Client: The target is the chromophore lyase CpcT/CpeT from Prochlorococcus.

Target sequence: MDYSEETTAKSFAKIFSGHFTNKQQANKYPKDFAHINIFVRPLEFKLFDSLSFYSEQSYDHSPWSPYRQAVQKINIKKGLIILETYNLKNHKRVAGAGFNLELINYINRDDLIPRFGCEMHFIEPKKGHYRGSLRPGKTCFINREGQETYLLSKVEINKKKWVSIDEGYDVQTDKKVWGSENGPYEFLRVEE

Starting minibinder: MKKELKKIVKYLKDKLTSLKANIKFFKSKEDDNPPFKEKLKLAQKLYKIYKKFYKFFKKLSKE

Modelled complex:
Amino acid sequence: MDYSEETTAKSFAKIFSGHFTNKQQANKYPKDFAHINIFVRPLEFKLFDSLSFYSEQSYDHSPWSPYRQAVQKINIKKGLIILETYNLKNHKRVAGAGFNLELINYINRDDLIPRFGCEMHFIEPKKGHYRGSLRPGKTCFINREGQETYLLSKVEINKKKWVSIDEGYDVQTDKKVWGSENGPYEFLRVEE
Amino acid sequence: MKKELKKIVKYLKDKLTSLKANIKFFKSKEDDNPPFKEKLKLAQKLYKIYKKFYKFFKKLSKE
Repeated sequence: MDYSEETTAKSFAKIFSGHFTNKQQANKYPKDFAHINIFVRPLEFKLFDSLSFYSEQSYDHSPWSPYRQAVQKINIKKGLIILETYNLKNHKRVAGAGFNLELINYINRDDLIPRFGCEMHFIEPKKGHYRGSLRPGKTCFINREGQETYLLSKVEINKKKWVSIDEGYDVQTDKKVWGSENGPYEFLRVEE
Repeated sequence: MKKELKKIVKYLKDKLTSLKANIKFFKSKEDDNPPFKEKLKLAQKLYKIYKKFYKFFKKLSKE
């Protein structure tokens, strides 16, 4: 990774890391949006030769039982920021590491399983503002109650906000079968 | 001491607000999302517990 790429990765990591909540949105529209917390915590170079992160998402009332956990590694190619995603074999052991940072020390390389086809691609259309989407090609598959779907995920992140949409589509019909029905989740960064 | 009790009361009130929102969310979606029925039961149980603590600490903060 050259100097320009290292600077790009560090700038992205500063914006991508933190605690985000949609508390205001969920309070205003409770039937449409659950109150969720997103934590993204830097792992620096502990696991890879490149910057990586531990992330988790949970309902506010169940912080020790996140419904989504991942390790993500930065790879930069020709200005494109690529997040390579890994699942955790022992995910329960580190559940809550987003706010109980001592648990991050239990994340190790042997626990990681690559989740191929689910890479997120980010661009920086404006300084300090990032727009991400899944890699093209409908390659990130999720089986939902016996139905095979592919994920489309879009996110916009800056120093104040994390705005995202996740949707699942039937692989044969390309029809939406799950996901956001009432517009994007709108998270605000929580000062720490 | 009074300052710390006010922090606890605020925390509990915020949790109750969040629980109330998520209870409404799970109720509105449970017919199409069966796993939300169990999440609803948990949220309702936690709401009752947090409300009991809220009442206790709110009373204590006034004494």

Consultant: The structures, and every judgment of whether binding rises, falls or holds, are computed rather than measured.

Client: How would binding shift if the binder took on S18H+F25Y+P34K?

Consultant: It would probably weaken sharply. In the starting design, binder S18 hydrogen-bonds to target H35 and D60, F25 rests against target D32, F33 and A34, and P34 grazes target E145. The variant cannot be placed reliably, so no single mutation can be blamed. The starting design remains the parent, the best so far.

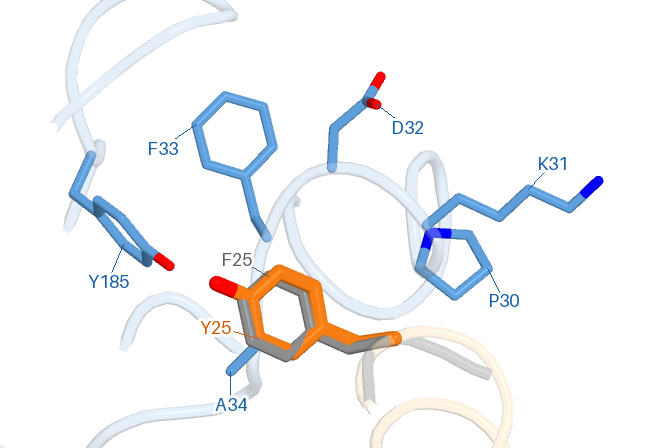
F25Y overlaid on the parent's pose near target P30 to A34 and Y185, with the old side chain gray, the new one orange and target residues blue. The close-ups each come from a single predicted structure, whose polar contacts are dashed; a bond that most other predictions lack is treated as absent in the text.

Client: If K39H were the only difference from the parent, would binding remain the same?

Consultant: Yes, it is predicted to stay about level. On the binder's second helix, histidine leans on target Y59 as lysine did. Target H61 gains contact with binder L42 but loses some with N22. The parent stays.

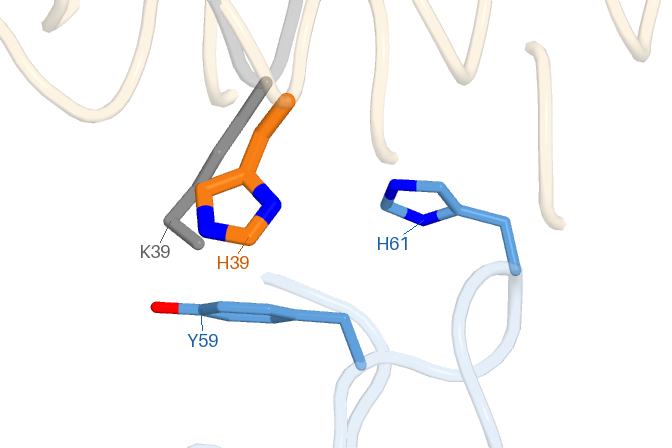
K39H beside target Y59 and H61.

Client: Following K24I, how does the binder compare with the parent?

Consultant: It is predicted to bind better. On the first helix, lysine lay against target P30, while isoleucine reaches K31 too. A branched hydrocarbon plausibly suits the proline ring, and removing a positive charge near target K31 may help. This becomes the parent.

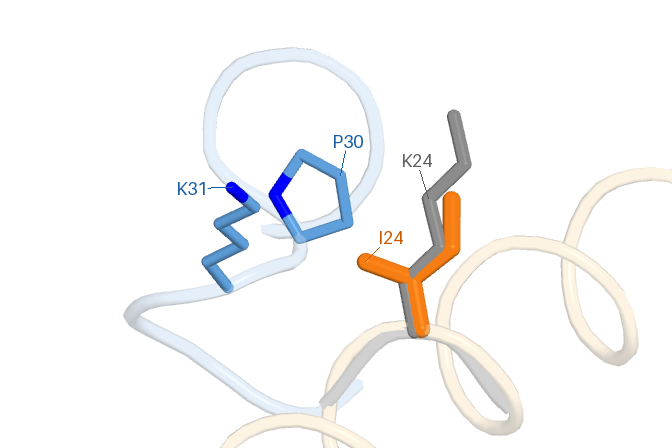
K24I beside target P30 and K31.

Client: Does the K29R variant lose or gain affinity?

Consultant: Neither, by prediction. Lysine's salt bridge to target E181 gives way to an arginine hydrogen bond with the target's K31 backbone. Contacts elsewhere come and go, apparently balancing out, and the mutation is not kept.

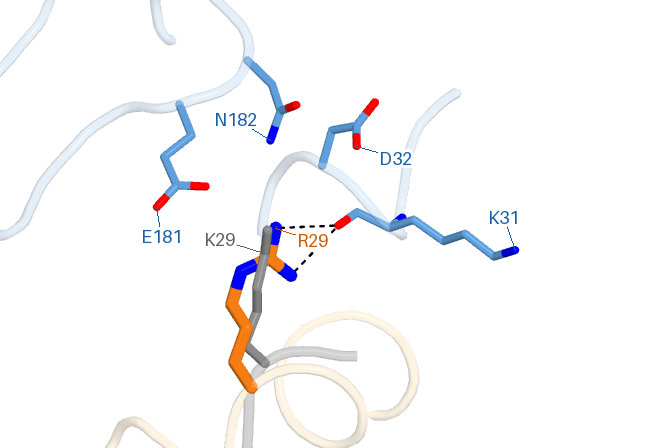
K29R near target K31, D32, E181 and N182.

Client: What would T17D do to binding?

Consultant: Probably very little. Threonine and aspartate both only brush target N27, so this first-helix position seems peripheral. The parent stays.

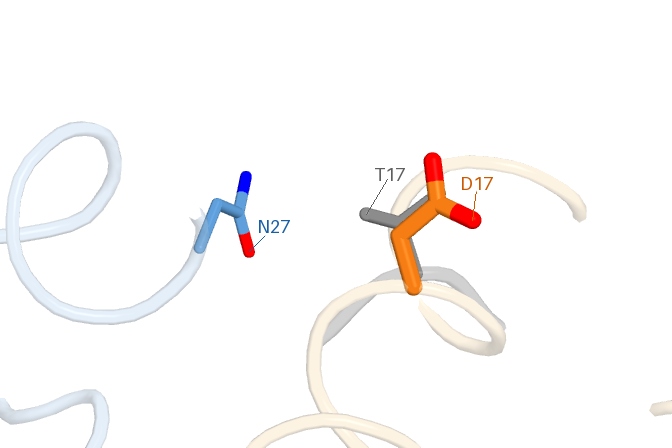
T17D beside target N27.

Client: Would binding hold with A21I+F25K+A43E?

Consultant: No, it is predicted to fall steeply, with no dependable placement. In the parent, A21 skims target A26, N27 and P30, F25 covers target D32 to A34, and A43 meets target H61. Crowding at the alanines or loss of the aromatic ring could each matter. The variant is dropped.

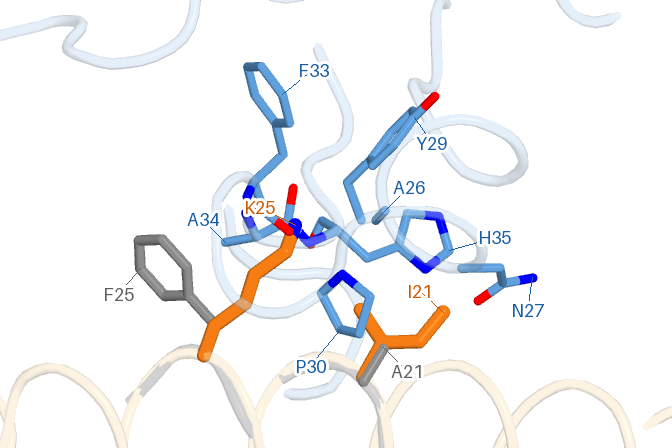
F25K and A21I overlaid on the parent's pose near target A26, N27, P30, F33 and A34.

Client: How does S18V+F25Y+P35A compare with the parent?

Consultant: It is expected to bind far worse and is set aside. Binder P35 has no steady target contact, and valine lacks the hydroxyl that S18 offers target H35 and D60. Both variants changing S18 and F25 together lack a convincing pose, but neither separates their effects.

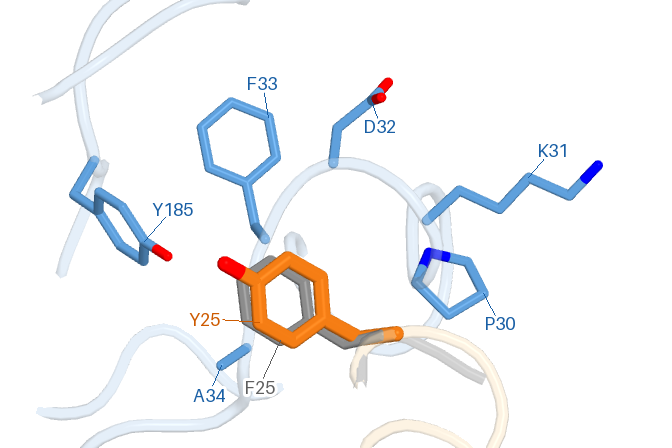
F25Y overlaid on the parent's pose near target P30 to A34 and Y185.

Client: Does K39H gain or lose affinity now that the parent carries I24?

Consultant: The prediction shows neither. Histidine now touches target H61 as well as Y59, and binder L42 joins in, but binder S18, N22 and S28 each give up some packing. The parent stays.

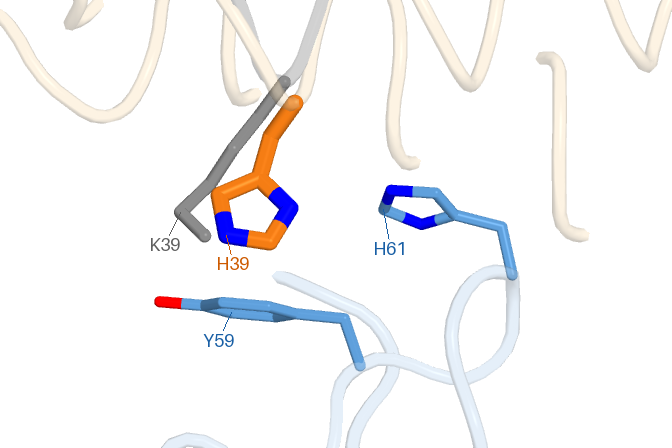
K39H beside target Y59 and H61.

Client: How would binding respond to S28L?

Consultant: It would probably not shift. Leucine keeps serine's contact with target K31 but loses the hydrogen bond to its backbone, so that bond looks dispensable. The mutation is not kept.

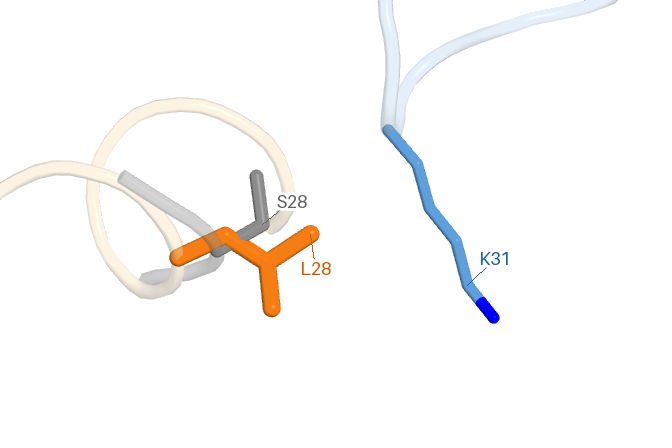
S28L beside target K31.

Client: With L46F as the only difference, would binding remain the same?

Consultant: No, it is predicted to decrease. Both side chains reach target H61 from the second helix, so the contacts don't explain the loss. The larger, rigid ring may fit less comfortably. Leucine stays.

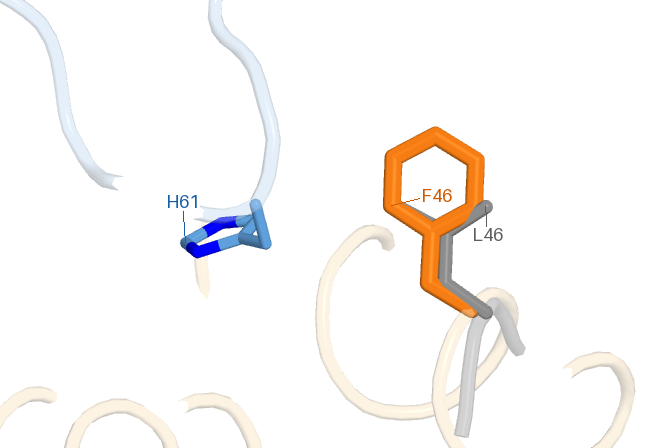
L46F beside target H61.

Client: Following K29R+N33S+K39H, how does the binder compare?

Consultant: It is predicted to bind better and becomes the parent. Binder R29 now both bonds to the target's K31 backbone and pairs with E181. Binder H39 lies against target Y59 and H61 and hydrogen-bonds to the latter, which binder L42 also meets. In the binder's loop, N33's hydrogen bond to target R144 is gone, and serine just grazes E145.

K29R and K39H were each neutral alone, but N33S has no separate test, so the gain could come from it or from the combination.

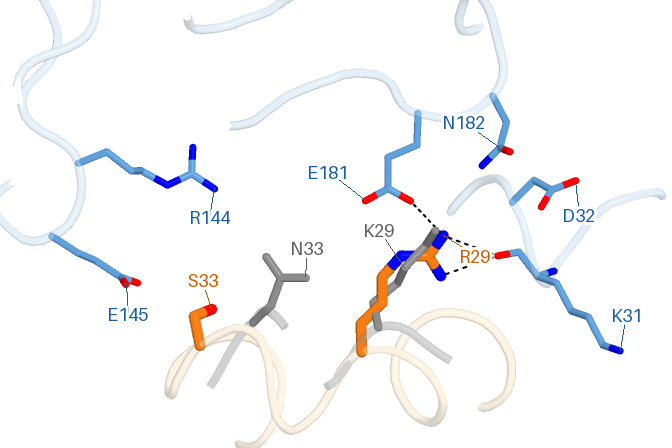
K29R and N33S near target K31, R144, E145 and E181.

Client: Does F25Y by itself lose or gain affinity?

Consultant: Neither is predicted, and the parent stays. Tyrosine keeps the ring against target D32, F33 and A34, though the backbone hydrogen bond to target P30 disappears. This suggests the earlier losses involving F25Y owed more to the accompanying mutations, perhaps those at S18, although the parents differed.

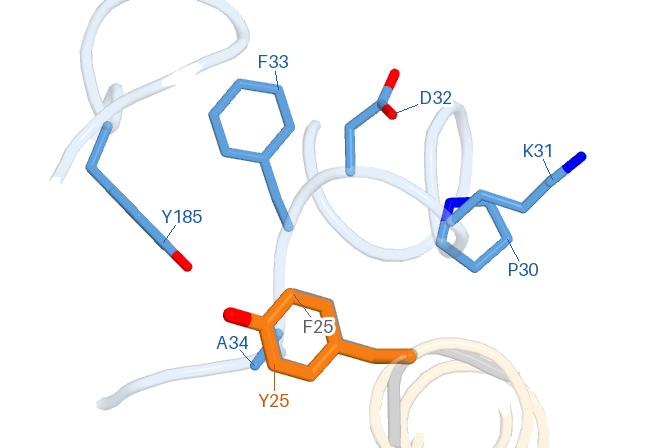
F25Y beside target P30 to A34 and Y185.

Client: How would binding shift with F26V?

Consultant: It would likely weaken greatly. Phenylalanine reaches from the first helix to target Y59 and H61, whereas valine holds no steady target contact. Binder H39 also loses its hold on H61. Being hydrophobic is apparently not enough here without the reach of the ring. F26 stays.

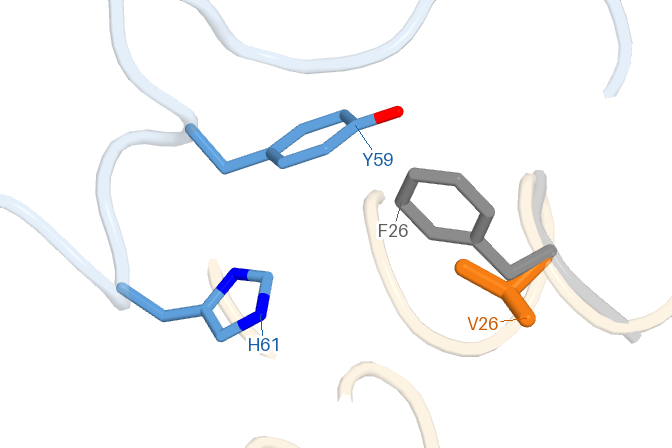
F26V near target Y59 and H61.

Client: If only N22Q changed, would binding hold?

Consultant: Yes, it is expected to. The longer amide still hydrogen-bonds to the target's H35 backbone and to H61, though it no longer nestles against A34 or H61. Binder S18 and L19 also lose contacts. Keeping the amide's bonds may be what counts. The parent stays.

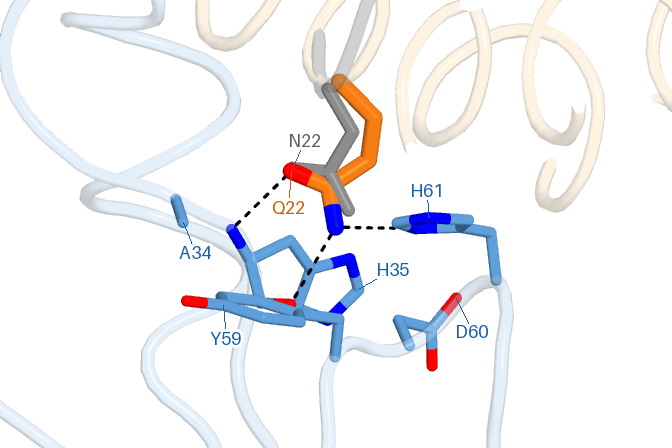
N22Q near target A34, H35 and H61.

Client: Where does A21Q+F26Y+L42Y stand against the parent?

Consultant: Its predicted binding is far worse, so it is dropped. Binder Q21 gains a hydrogen bond to target N27, Y26 still meets target Y59 and H61, and Y42 still meets H61. However, binder H39 and L46 lose H61. The added bulk may crowd that histidine, though no mutation is isolated.

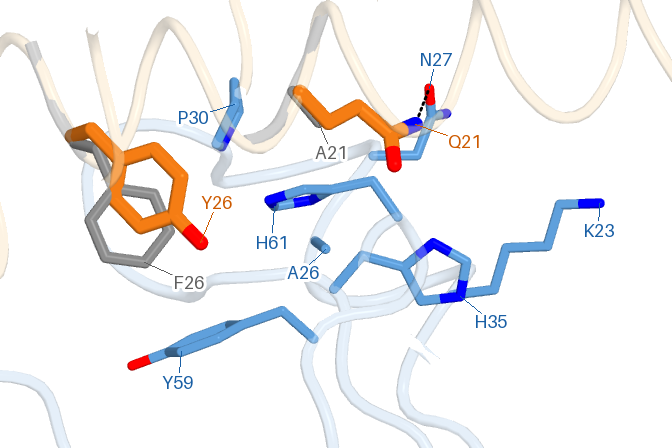
A21Q and F26Y near target N27, Y59 and H61.

Client: Does D14W+F26M+R29H gain or lose affinity?

Consultant: It is predicted to lose a great deal. Tryptophan replaces the salt bridge to target K23 with packing against K23 and H35. Binder H29 loses the bridge to target E181 and only skims K31. Methionine still reaches target Y59 and H61, but binder H39 and L46 stop packing against H61. Any of these could contribute, and the parent stays.

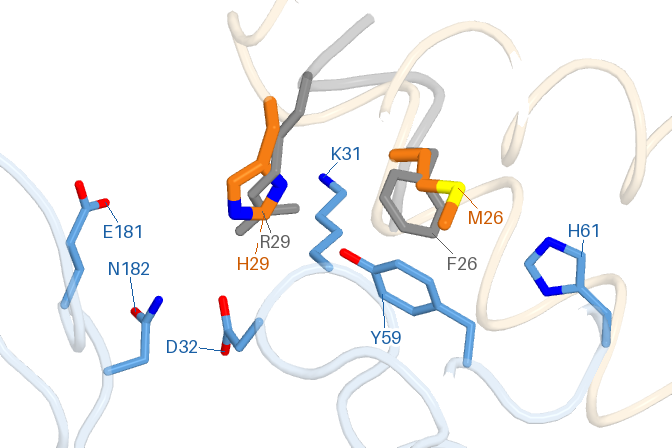
F26M and R29H near target K31, Y59, H61 and E181.

Client: What would K15Q+R29I+L42E do to binding?

Consultant: It would probably weaken it severely. Binder Q15 and I29 hold no steady contacts, giving up the salt bridges to target D60 and E181. Binder E42 keeps touching target H61 and adds a hydrogen bond to S62. Removing positive charges and adding a negative one plausibly suits this acidic surface poorly. None is kept.

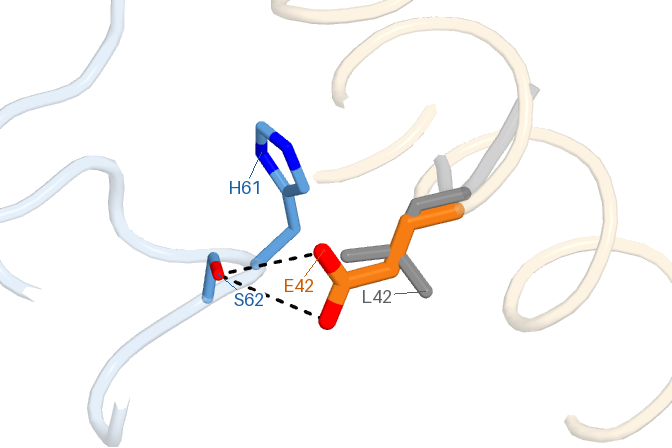
L42E beside target H61 and S62.

Client: Would binding remain the same with L19Y+N22L+F26D?

Consultant: No, a large drop is predicted, without a trustworthy pose. All three positions touch target H61 in the parent. Tyrosine adds bulk, leucine cannot make N22's side-chain hydrogen bonds, and aspartate replaces a ring with a short, charged group. Their shares cannot be separated, and the parent stays.

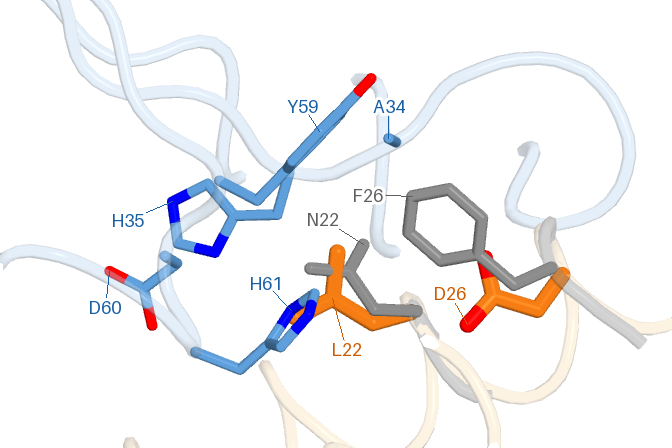
N22L and F26D overlaid on the parent's pose near target A34, H35, Y59, D60 and H61.

Client: Which design is best overall?

Consultant: The one carrying K24I+K29R+N33S+K39H. It is predicted to bind far better than the starting design, with a confidently modelled interface.

Final sequence: MKKELKKIVKYLKDKLTSLKANIIFFKSREDDSPPFKEHLKLAQKLYKIYKKFYKFFKKLSKE

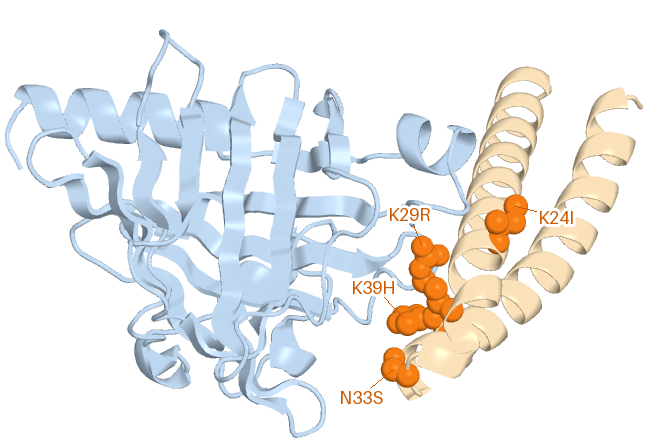
The final complex, with the target pale blue, the binder pale orange and the side chains that differ from the start as orange spheres.

Client: What does this target want from a binder?

Consultant: The predictions favor surrounding target H61 with binder L19, N22, F26, H39, L42, A43 and L46. Phenylalanine at 26, which also reaches target Y59, has the clearest support. Position 22 accepts either amide, and 46 prefers leucine to phenylalanine.

Along the target's loop from P30 to A34, they favor isoleucine at binder position 24 and an aromatic ring at 25, while positions 17 and 28 tolerated the changes tried. The best design also keeps the small polar S18 by target H35 and D60, carries serine at 33, and matches binder D14, K15 and R29 to target K23, D60 and E181. The case for those rests mainly on combined mutations.

The predictions argue against shrinking F26, adding bulk around target H61, and giving up several salt bridges at once.